Student: The target is a GDSL-type esterase/lipase family protein from Actinomycetes: RYGNSFDKTIRTKTYPAIVKSLRAVHKKAPHARVAILTYPWILPKKTGCFPSMPVAKGDVPYLRNEQATLNSAVVRAAKKTHSVAVNLNGVSNGHDACKKAGVRWIEPVIGGSNPVIVHPNPLGERRMAKQAEKVLHLH

The starting binder is a nanobody, numbered sequentially rather than by an antibody scheme: EVQLVESGGGLVQPGGSLRLSCVGSGRVLEDYTVGWYRQAPGQEPEFLARIETDGEINYADSVKGRFTISRDLAKSTVYLQMDYLKPEDTAVYYCNARNILIFFFAWGQGTQVTVSS

In silico complex, binder last:
């Protein structure tokens, strides 16, 4: 299955790299509050939207779980480095790329560039900023 | 940046073989999970095989024993060797590359495979 190699990569490479990056930010700006955001869900839990998101239906739950593992590593790295984690898992649920315009926070892959890095649309950006303000107690 | 081009499709008799190629441009494919899918008209897309960044390989039960995925990282190419082809294998075959850690997706244009007498 997917899980072993990808989970190993997160544990052995991705998590340490995030920790290193957060420590570097703290060193360069020792008096700043440092926050890191998880990513909004890009896929739903079960049923995807091929071909808009070009992921076979059997892979959707697996990739959803791998994003959960990645997001957990971000949160743990924030704790390790005394940074603030802005965790989007709760608020972004139901706003993945397979939802309708006006609901989704992430634009689907098809209809855009190939290749693509999947990233938030304007609605997603506003909602992520709102969650960051809430977590950081900003007005 | 990876751009993908499939080739090797065509018309073949039942019981025959084809080798599909998926050539990636730009960065080496070793950083990506690369997979093969197919879609026949009016059907849902079907996963066939994938090769992970560490070389771990997975096949769909429907093609296990007949199809073999492999890669040549020096040529930035992933192959799908298809043996004992059946009319039911007729479809457009696509490769894709993804890296969920950076939310990256790429796919090829597709190559037609037709298995017919």
């Amino acid at each position: 299955r997917y899980g072993n190699s990808f989970d190993k990569t997160i544990r052995t490479k991705t998590y340490p790299a995030i920790v290193k990056s957060l420590r570097a930010v703290h060193k360069k700006a020792p008096h700043a509050r440092v926050a890191i955001l998880t990513y909004p869900w890009i896929l739903p839990k079960k049923t995807g939207c091929f071909p808009s998101m070009p992921v076979a239906k059997g892979d959707v739950p697996y990739l959803r779980n791998e994003q959960a593992t990645l997001n957990s590593a971000v949160v743990r790295a924030a704790k390790k480095t005394h940074s603030v984690a802005v965790n989007l898992n709760g608020v972004s649920n139901g706003h993945d790329a397979c939802k309708k315009a006006g609901v989704r926070w992430i634009e689907p892959v098809i209809g855009g560039s190939n290749p693509v890095i999947v990233h938030p649309n304007p609605l997603g950006e506003r909602r992520m900023a709102k969650q960051a303000e809430k977590v950081l107690h900003l007005h | 940046e990876v751009q993908l081009v499939e080739s090797g499709g065509g018309l073949v008799q039942p019981g025959g073989s084809l080798r599909l190629s998926c050539v990636g441009s730009g960065r080496v494919l070793e950083d990506y999970t690369v997979g093969w899918y197919r879609q026949a008209p009016g059907q849902e897309p079907e996963f066939l095989a994938r090769i992970e960044t560490d070389g771990e390989i997975n096949y769909a039960d429907s093609v296990k024993g007949r199809f073999t995925i492999s890669r040549d990282l020096a040529k930035s190419t992933v192959y799908l060797q298809m043996d004992y082809l059946k009319p039911e294998d007729t479809a457009v075959y696509y490769c894709n590359a993804r890296n969920i850690l950076i939310f990256f997706f790429a796919w090829g244009q597709g190559t037609q495979v037709t298995v017919s007498s």

How does it sit?

Tutor: Every structure and binding verdict here comes from computation, not experiment. CDR3 makes most of the contacts. Its I100 and L101 lie against target F6, F103 nestles among target Y39, I42, Q67 and L70, and F105 meets target I42, V55 and V118. F103 and F105 also form backbone hydrogen bonds with target V118 and V116, respectively. Target D59 takes salt bridges from binder R50 and R98, and a hydrogen bond from framework Y37.

Student: What does E52W/F105M do?

Tutor: It is predicted to weaken binding greatly. Binder E52, in CDR2, only grazes target S5, while F105 supplies hydrophobic packing and a backbone bond. The mutant cannot be placed reliably, so there are no new contacts to tell us which swap is responsible.

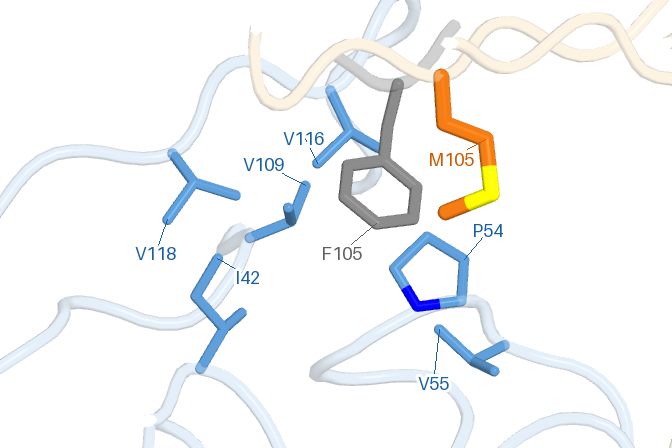
F105M is shown with target I42, V55, V116 and V118, with the old side chain gray, the new one orange and the target blue. The close-ups each come from a single predicted structure, whose polar contacts are dashed; the text counts only contacts that most of the models share.

Student: And V28I/T33S, in CDR1?

Tutor: This is a better predicted binder and becomes the reference, the design that later swaps build on. Neither position touches the target steadily, before or after. Elsewhere, binder E44 gains target K57, and binder E56 gains target G3 and a bond to the N4 backbone. Binder R50 lets go of target Y2 and D59, and binder D54 stops packing against target S5. The benefit seems indirect, and the contacts leave its cause open.

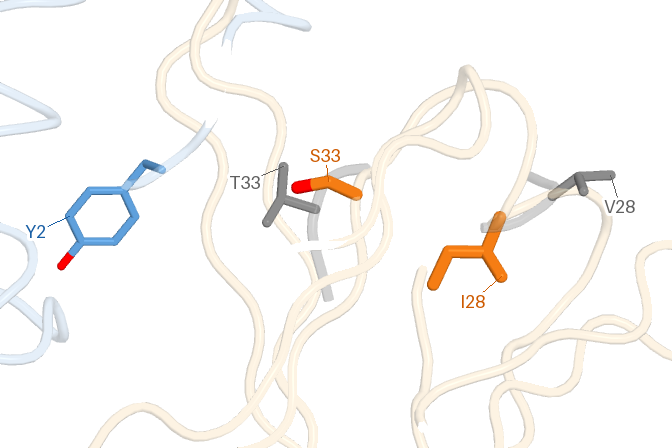
V28I and T33S are shown with target Y2.

Student: How does L101N/F105I compare with that reference?

Tutor: Predicted binding is weaker. Binder L101 touches target F6 and L70; asparagine keeps F6 and hydrogen-bonds to target T14, but loses L70. Isoleucine at 105 retains the backbone bond to target V116 and leans on that residue instead of I42 and V55. Binder F103 also changes partners. The new polar bond may not repay the lost hydrophobic packing.

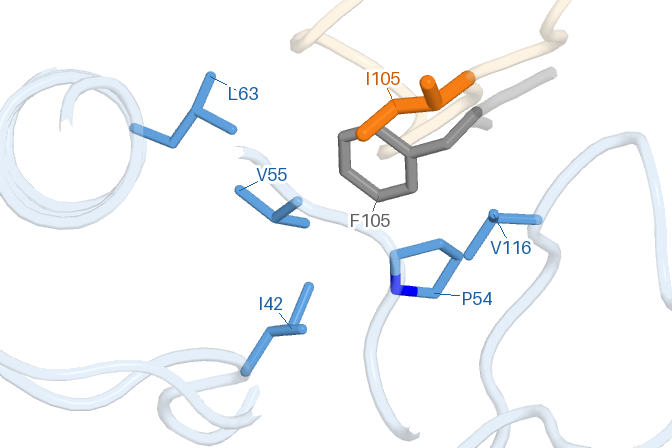
F105I is shown with target I42, V55 and V116.

Student: What about I100Y/F105V?

Tutor: The calculation strongly disfavors it. Tyrosine at 100 keeps target F6 and L63 and trades E66 for Q67, which binder F103 stops touching. Valine at 105 holds the backbone bond but reaches neither target I42 nor V55. Perhaps the tyrosine crowds F103 while the short valine leaves a gap.

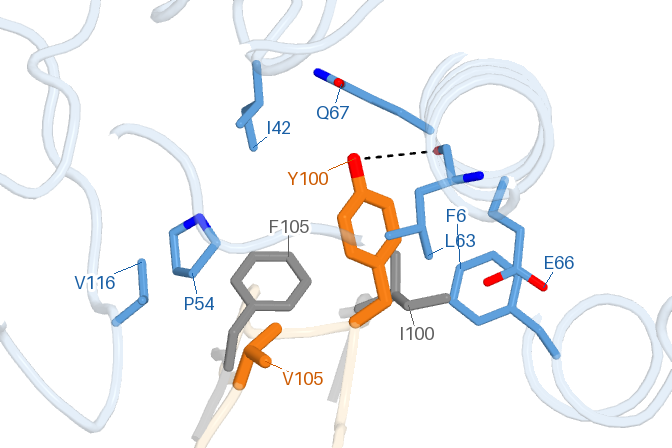
I100Y and F105V appear with target F6, L63, Q67 and V116.

Student: What happens with L101R/F105Q?

Tutor: That mutant is inferior by the score. Arginine only brushes target F6 and L70, where leucine rests against both. Glutamine bonds to the target P54 backbone, giving up I42, V55 and the V116 bond. Charged or polar side chains seem a poor match for these greasy surfaces.

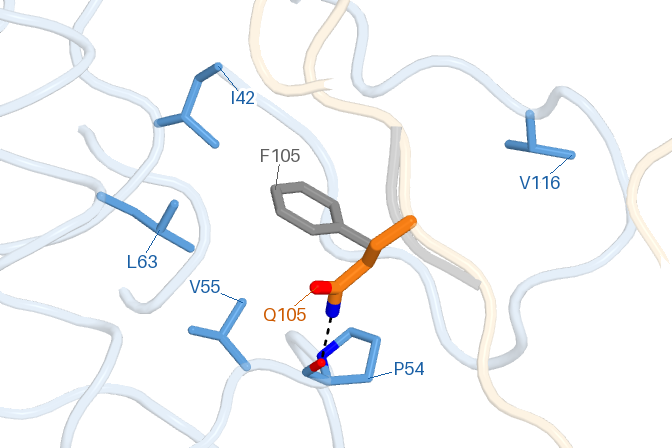
F105Q is drawn with target I42, P54, V55 and V116.

Student: And L101Y/F103V?

Tutor: It is a much poorer predicted binder. Tyrosine at 101 keeps target F6 and L70 and adds a hydrogen bond to T14. Valine at 103, however, holds only target I42 and V118, losing Y39 and Q67, and binder I100 and F105 each shed a contact. I suspect the shorter reach at 103, though the two swaps are not separated.

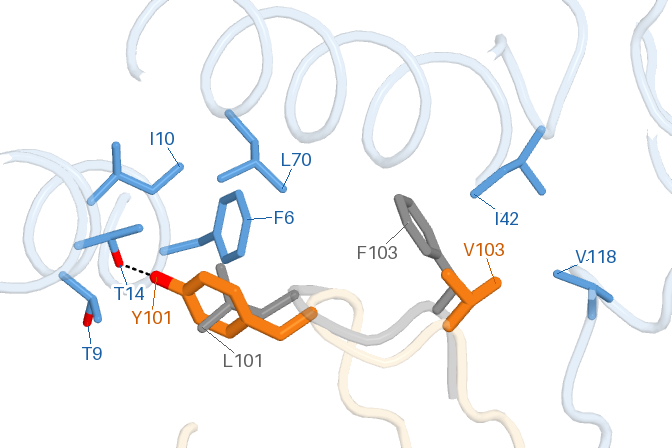
L101Y and F103V appear with target F6, T14, I42, L70 and V118.

Student: How does R98I/I100D fare?

Tutor: Predicted binding is far weaker, and no trustworthy arrangement emerges. In the reference, binder R98 pairs with target D59, and I100 lies against target F6, L63 and E66. Removing a positive charge and adding a negative one near two target acids plausibly turns attraction into repulsion.

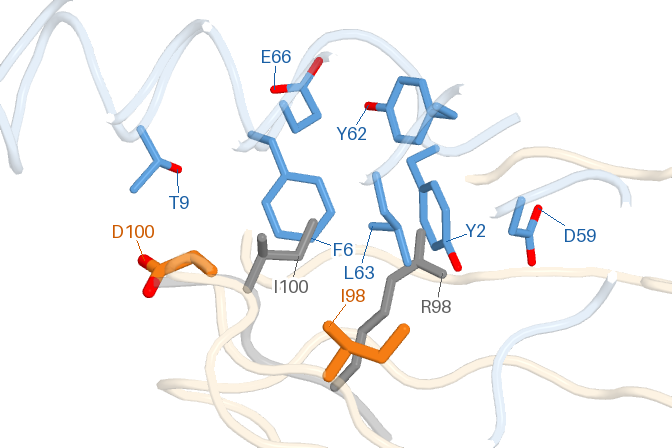
R98I and I100D are shown with target F6, D59, L63 and E66.

Student: What does F103Y/A106K bring?

Tutor: It is predicted to weaken binding. Tyrosine at 103 hydrogen-bonds to target Q67 but loses Y39 and V118. Lysine at 106 exchanges alanine's contact with target P115 for a bond to the G112 backbone. Between them, binder F105 loses target I42 and its V116 bond, suggesting that the new polar contacts come at the cost of the loop's fit.

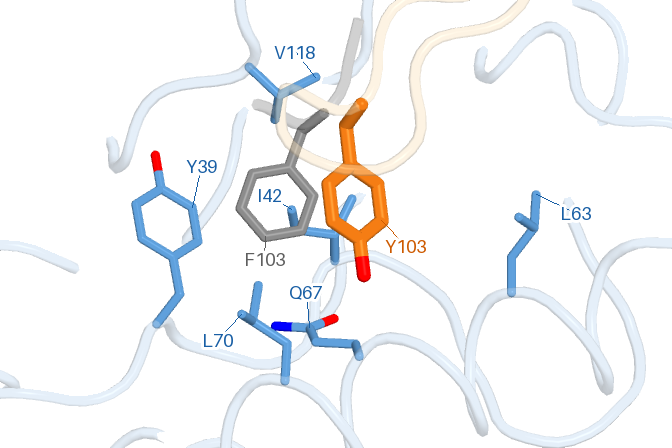
F103Y is drawn with target Y39, I42, Q67 and V118.

Student: And N58Y/F104Y?

Tutor: The calculation disfavors this pair. In CDR2, N58 bonds to the backbone of target Y2; tyrosine spreads over target R1, Y2 and G3 without that bond, and binder E56 loses its hold on target G3 and N4. At 104, either ring touches target P115 and I117, so the CDR2 disturbance looks the likelier cause.

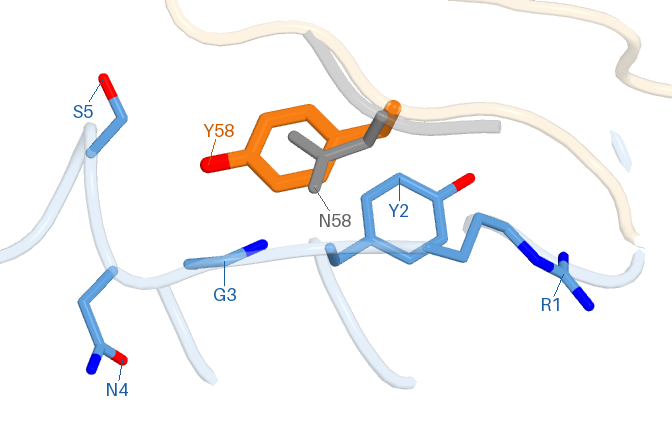
N58Y is shown with target R1, Y2, G3 and N4.

Student: What about L101T/F103D?

Tutor: It is far inferior by the score, with no dependable placement on the target. Binder L101 and F103 normally cover target F6, L70, Y39, I42 and V118. Both replacements are smaller and more polar, and burying aspartate's charge among such residues would probably be costly.

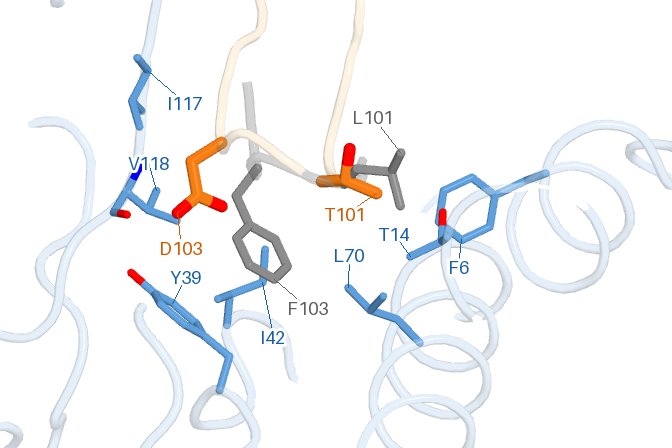
L101T and F103D are overlaid on the reference pose, with target F6, Y39, I42 and L70.

Student: How does F103M/A106H do?

Tutor: Predicted binding is essentially unchanged, so the reference stays. Methionine keeps the ring's target partners, Y39, I42, Q67 and V118, and makes a backbone bond with V118. Histidine at 106 keeps target P115 and adds N114. A long, flexible nonpolar chain can apparently stand in for the ring, at least alongside this histidine.

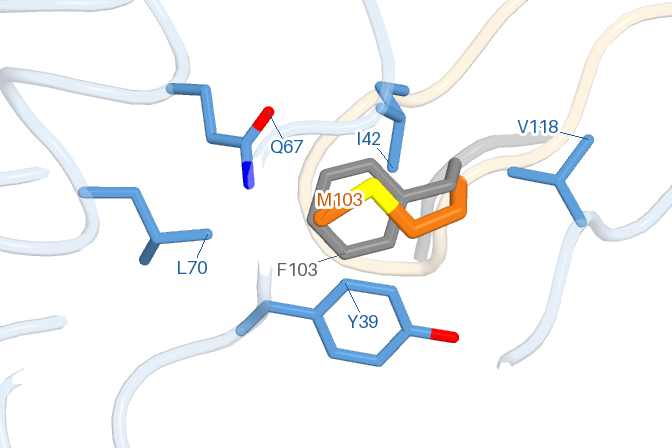
F103M appears with target Y39, I42, Q67 and V118.

Student: And E56H/F103H?

Tutor: That is predicted to weaken binding sharply. Binder E56 bonds to the backbone of target N4 and S5, whereas histidine merely skims S5. Histidine at 103 keeps target Y39 and I42 and bonds to the V118 backbone, but no longer packs against Q67 or V118. Both the lost CDR2 bonds and the more polar ring could contribute.

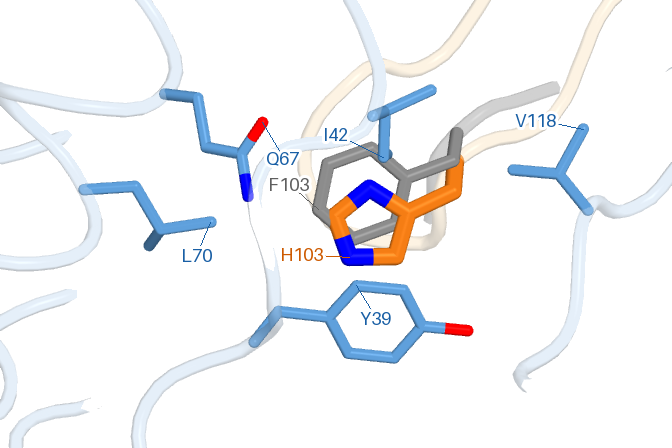
F103H is drawn with target Y39, I42, Q67 and V118.

Student: What happens with F104Y/F105L?

Tutor: The calculation favors it, and it becomes the reference. Tyrosine at 104 keeps target P115 and I117. Leucine at 105 keeps target V55 and the backbone bond, packing against V116 in place of I42. Binder I100 gains target Y62, and L101 gains target T14, so the loop may settle more snugly. F104Y also appears in a disfavored mutant, so its own contribution is uncertain.

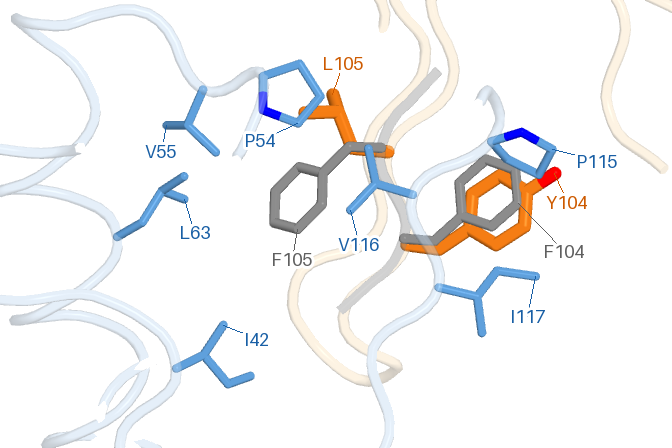
F104Y and F105L are shown with target V55, P115, V116 and I117.

Student: And N99K/L105P?

Tutor: Predicted binding is stronger, and both swaps join the reference. Neither asparagine nor lysine at 99 has a lasting target contact. Proline keeps target V55 but loses V116, including the backbone bond, as might be expected of a residue with no amide hydrogen. The binder shifts: its R50 and R98 gain target Y2, while its D54 and E56 release target S5. Proline's rigidity may suit this new seating, but neither swap can take the credit alone.

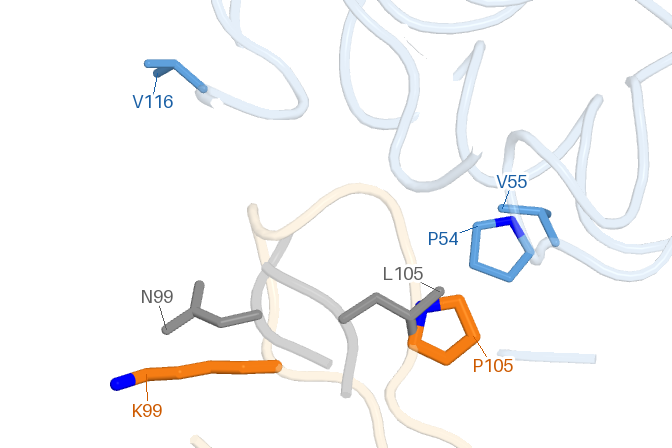
N99K and L105P appear with target P54, V55 and V116.

Student: How does I100M/F103L compare?

Tutor: It is a poorer predicted binder. In the shifted reference, I100 touches target F6 and T9, and F103 touches target I42, E66, Q67 and L70. Methionine trades T9 for S5, and leucine holds only I42 and Q67. Binder L101 also loses target L70, so uncovering that helix residue may be part of the cost.

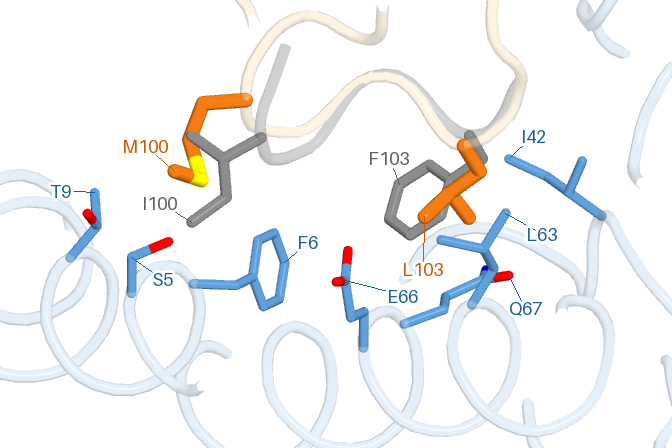
I100M and F103L are drawn with target S5, F6, I42 and Q67.

Student: What about Y104V/P105W?

Tutor: This mutant is heavily disfavored by the calculation, and its position on the target is uncertain. Binder Y104 now spans target P54, V109 and V118, with P105 against target V55. Valine probably cannot bridge that surface, while tryptophan adds bulk and removes proline's constraint.

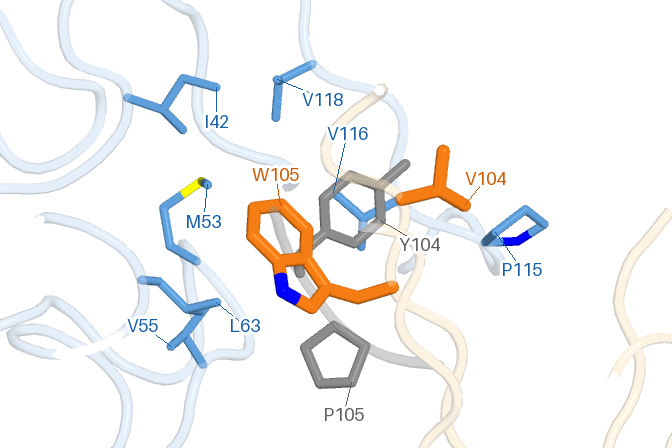
Y104V and P105W are shown with target I42, V55, V116 and V118.

Student: And I100F/F103Q?

Tutor: Predicted binding is much weaker. Phenylalanine at 100 keeps target F6 and T9 and adds I10. Glutamine at 103 keeps target I42 and bonds to the L63 backbone, but leaves E66, Q67 and L70. That loss of packing is the more visible explanation, although the larger residue at 100 may also matter.

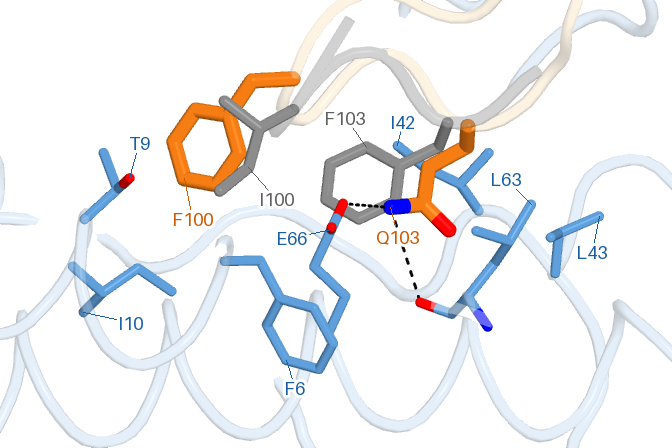
I100F and F103Q appear with target F6, I10, I42 and L63.

Student: What does R50I/P105G do?

Tutor: It is a far poorer predicted binder, with no convincing bound structure. Binder R50 both rests on and hydrogen-bonds to target Y2, and an isoleucine side chain cannot make such a bond. Glycine removes the proline ring that meets target V55 and probably loosens CDR3.

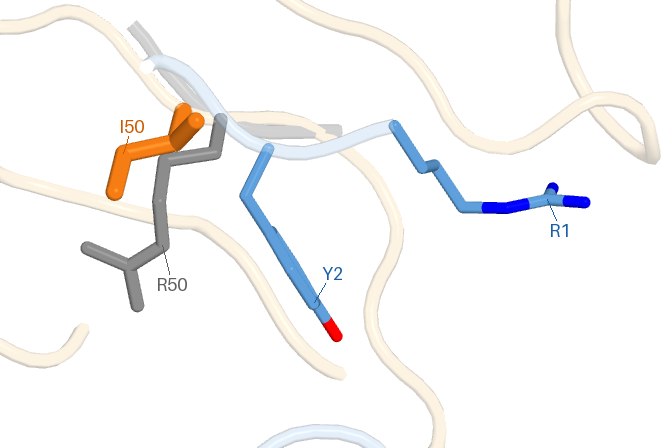
R50I is drawn with target R1 and Y2.

Student: Which design comes out best overall?

Tutor: The one carrying V28I/T33S/N99K/F104Y/F105P, which has a confidently predicted interface and is far superior to the start by the score: EVQLVESGGGLVQPGGSLRLSCVGSGRILEDYSVGWYRQAPGQEPEFLARIETDGEINYADSVKGRFTISRDLAKSTVYLQMDYLKPEDTAVYYCNARKILIFYPAWGQGTQVTVSS

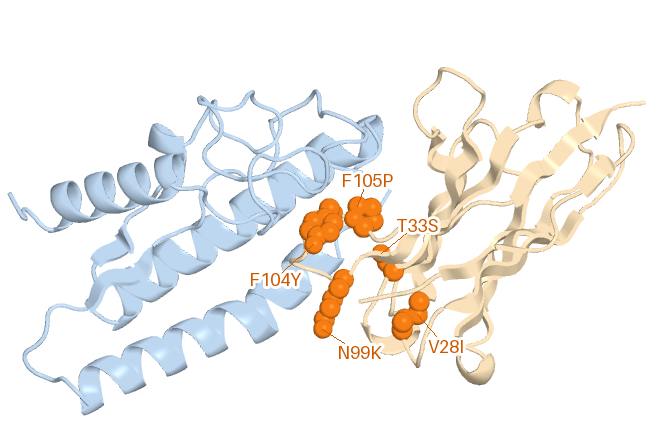
The whole final complex shows the target in pale blue, the binder in pale orange and the side chains that differ from the start as orange spheres.

Student: So what does this target want from a binder?

Tutor: The predictions favor a largely hydrophobic CDR3. Binder I100 covers target F6 and T9, L101 meets target L70, and F103 lies among target I42, E66, Q67 and L70. Position 103 seems to need a long nonpolar side chain, phenylalanine or possibly methionine. An aromatic at 104 spans target P54, V109 and V118. At 105, the favored designs have leucine or proline against target V55, and the backbone bond to V116 is dispensable in the shifted pose.

Around that core, the predictions favor keeping binder R50 on target Y2, and binder R98 in a salt bridge, finally with target E66. The framework contributes too: Y37 bonds to target D59, F47 meets target R1, and P45 and W107 cover target F50.

Since the swaps come in pairs, the warnings are inferences. The calculation leans against small or polar residues at 103, polar replacements at 101, removing those arginines, and negative charge beside the target's acids. An added hydrogen bond is no guarantee of stronger predicted binding when hydrophobic packing is lost along with it.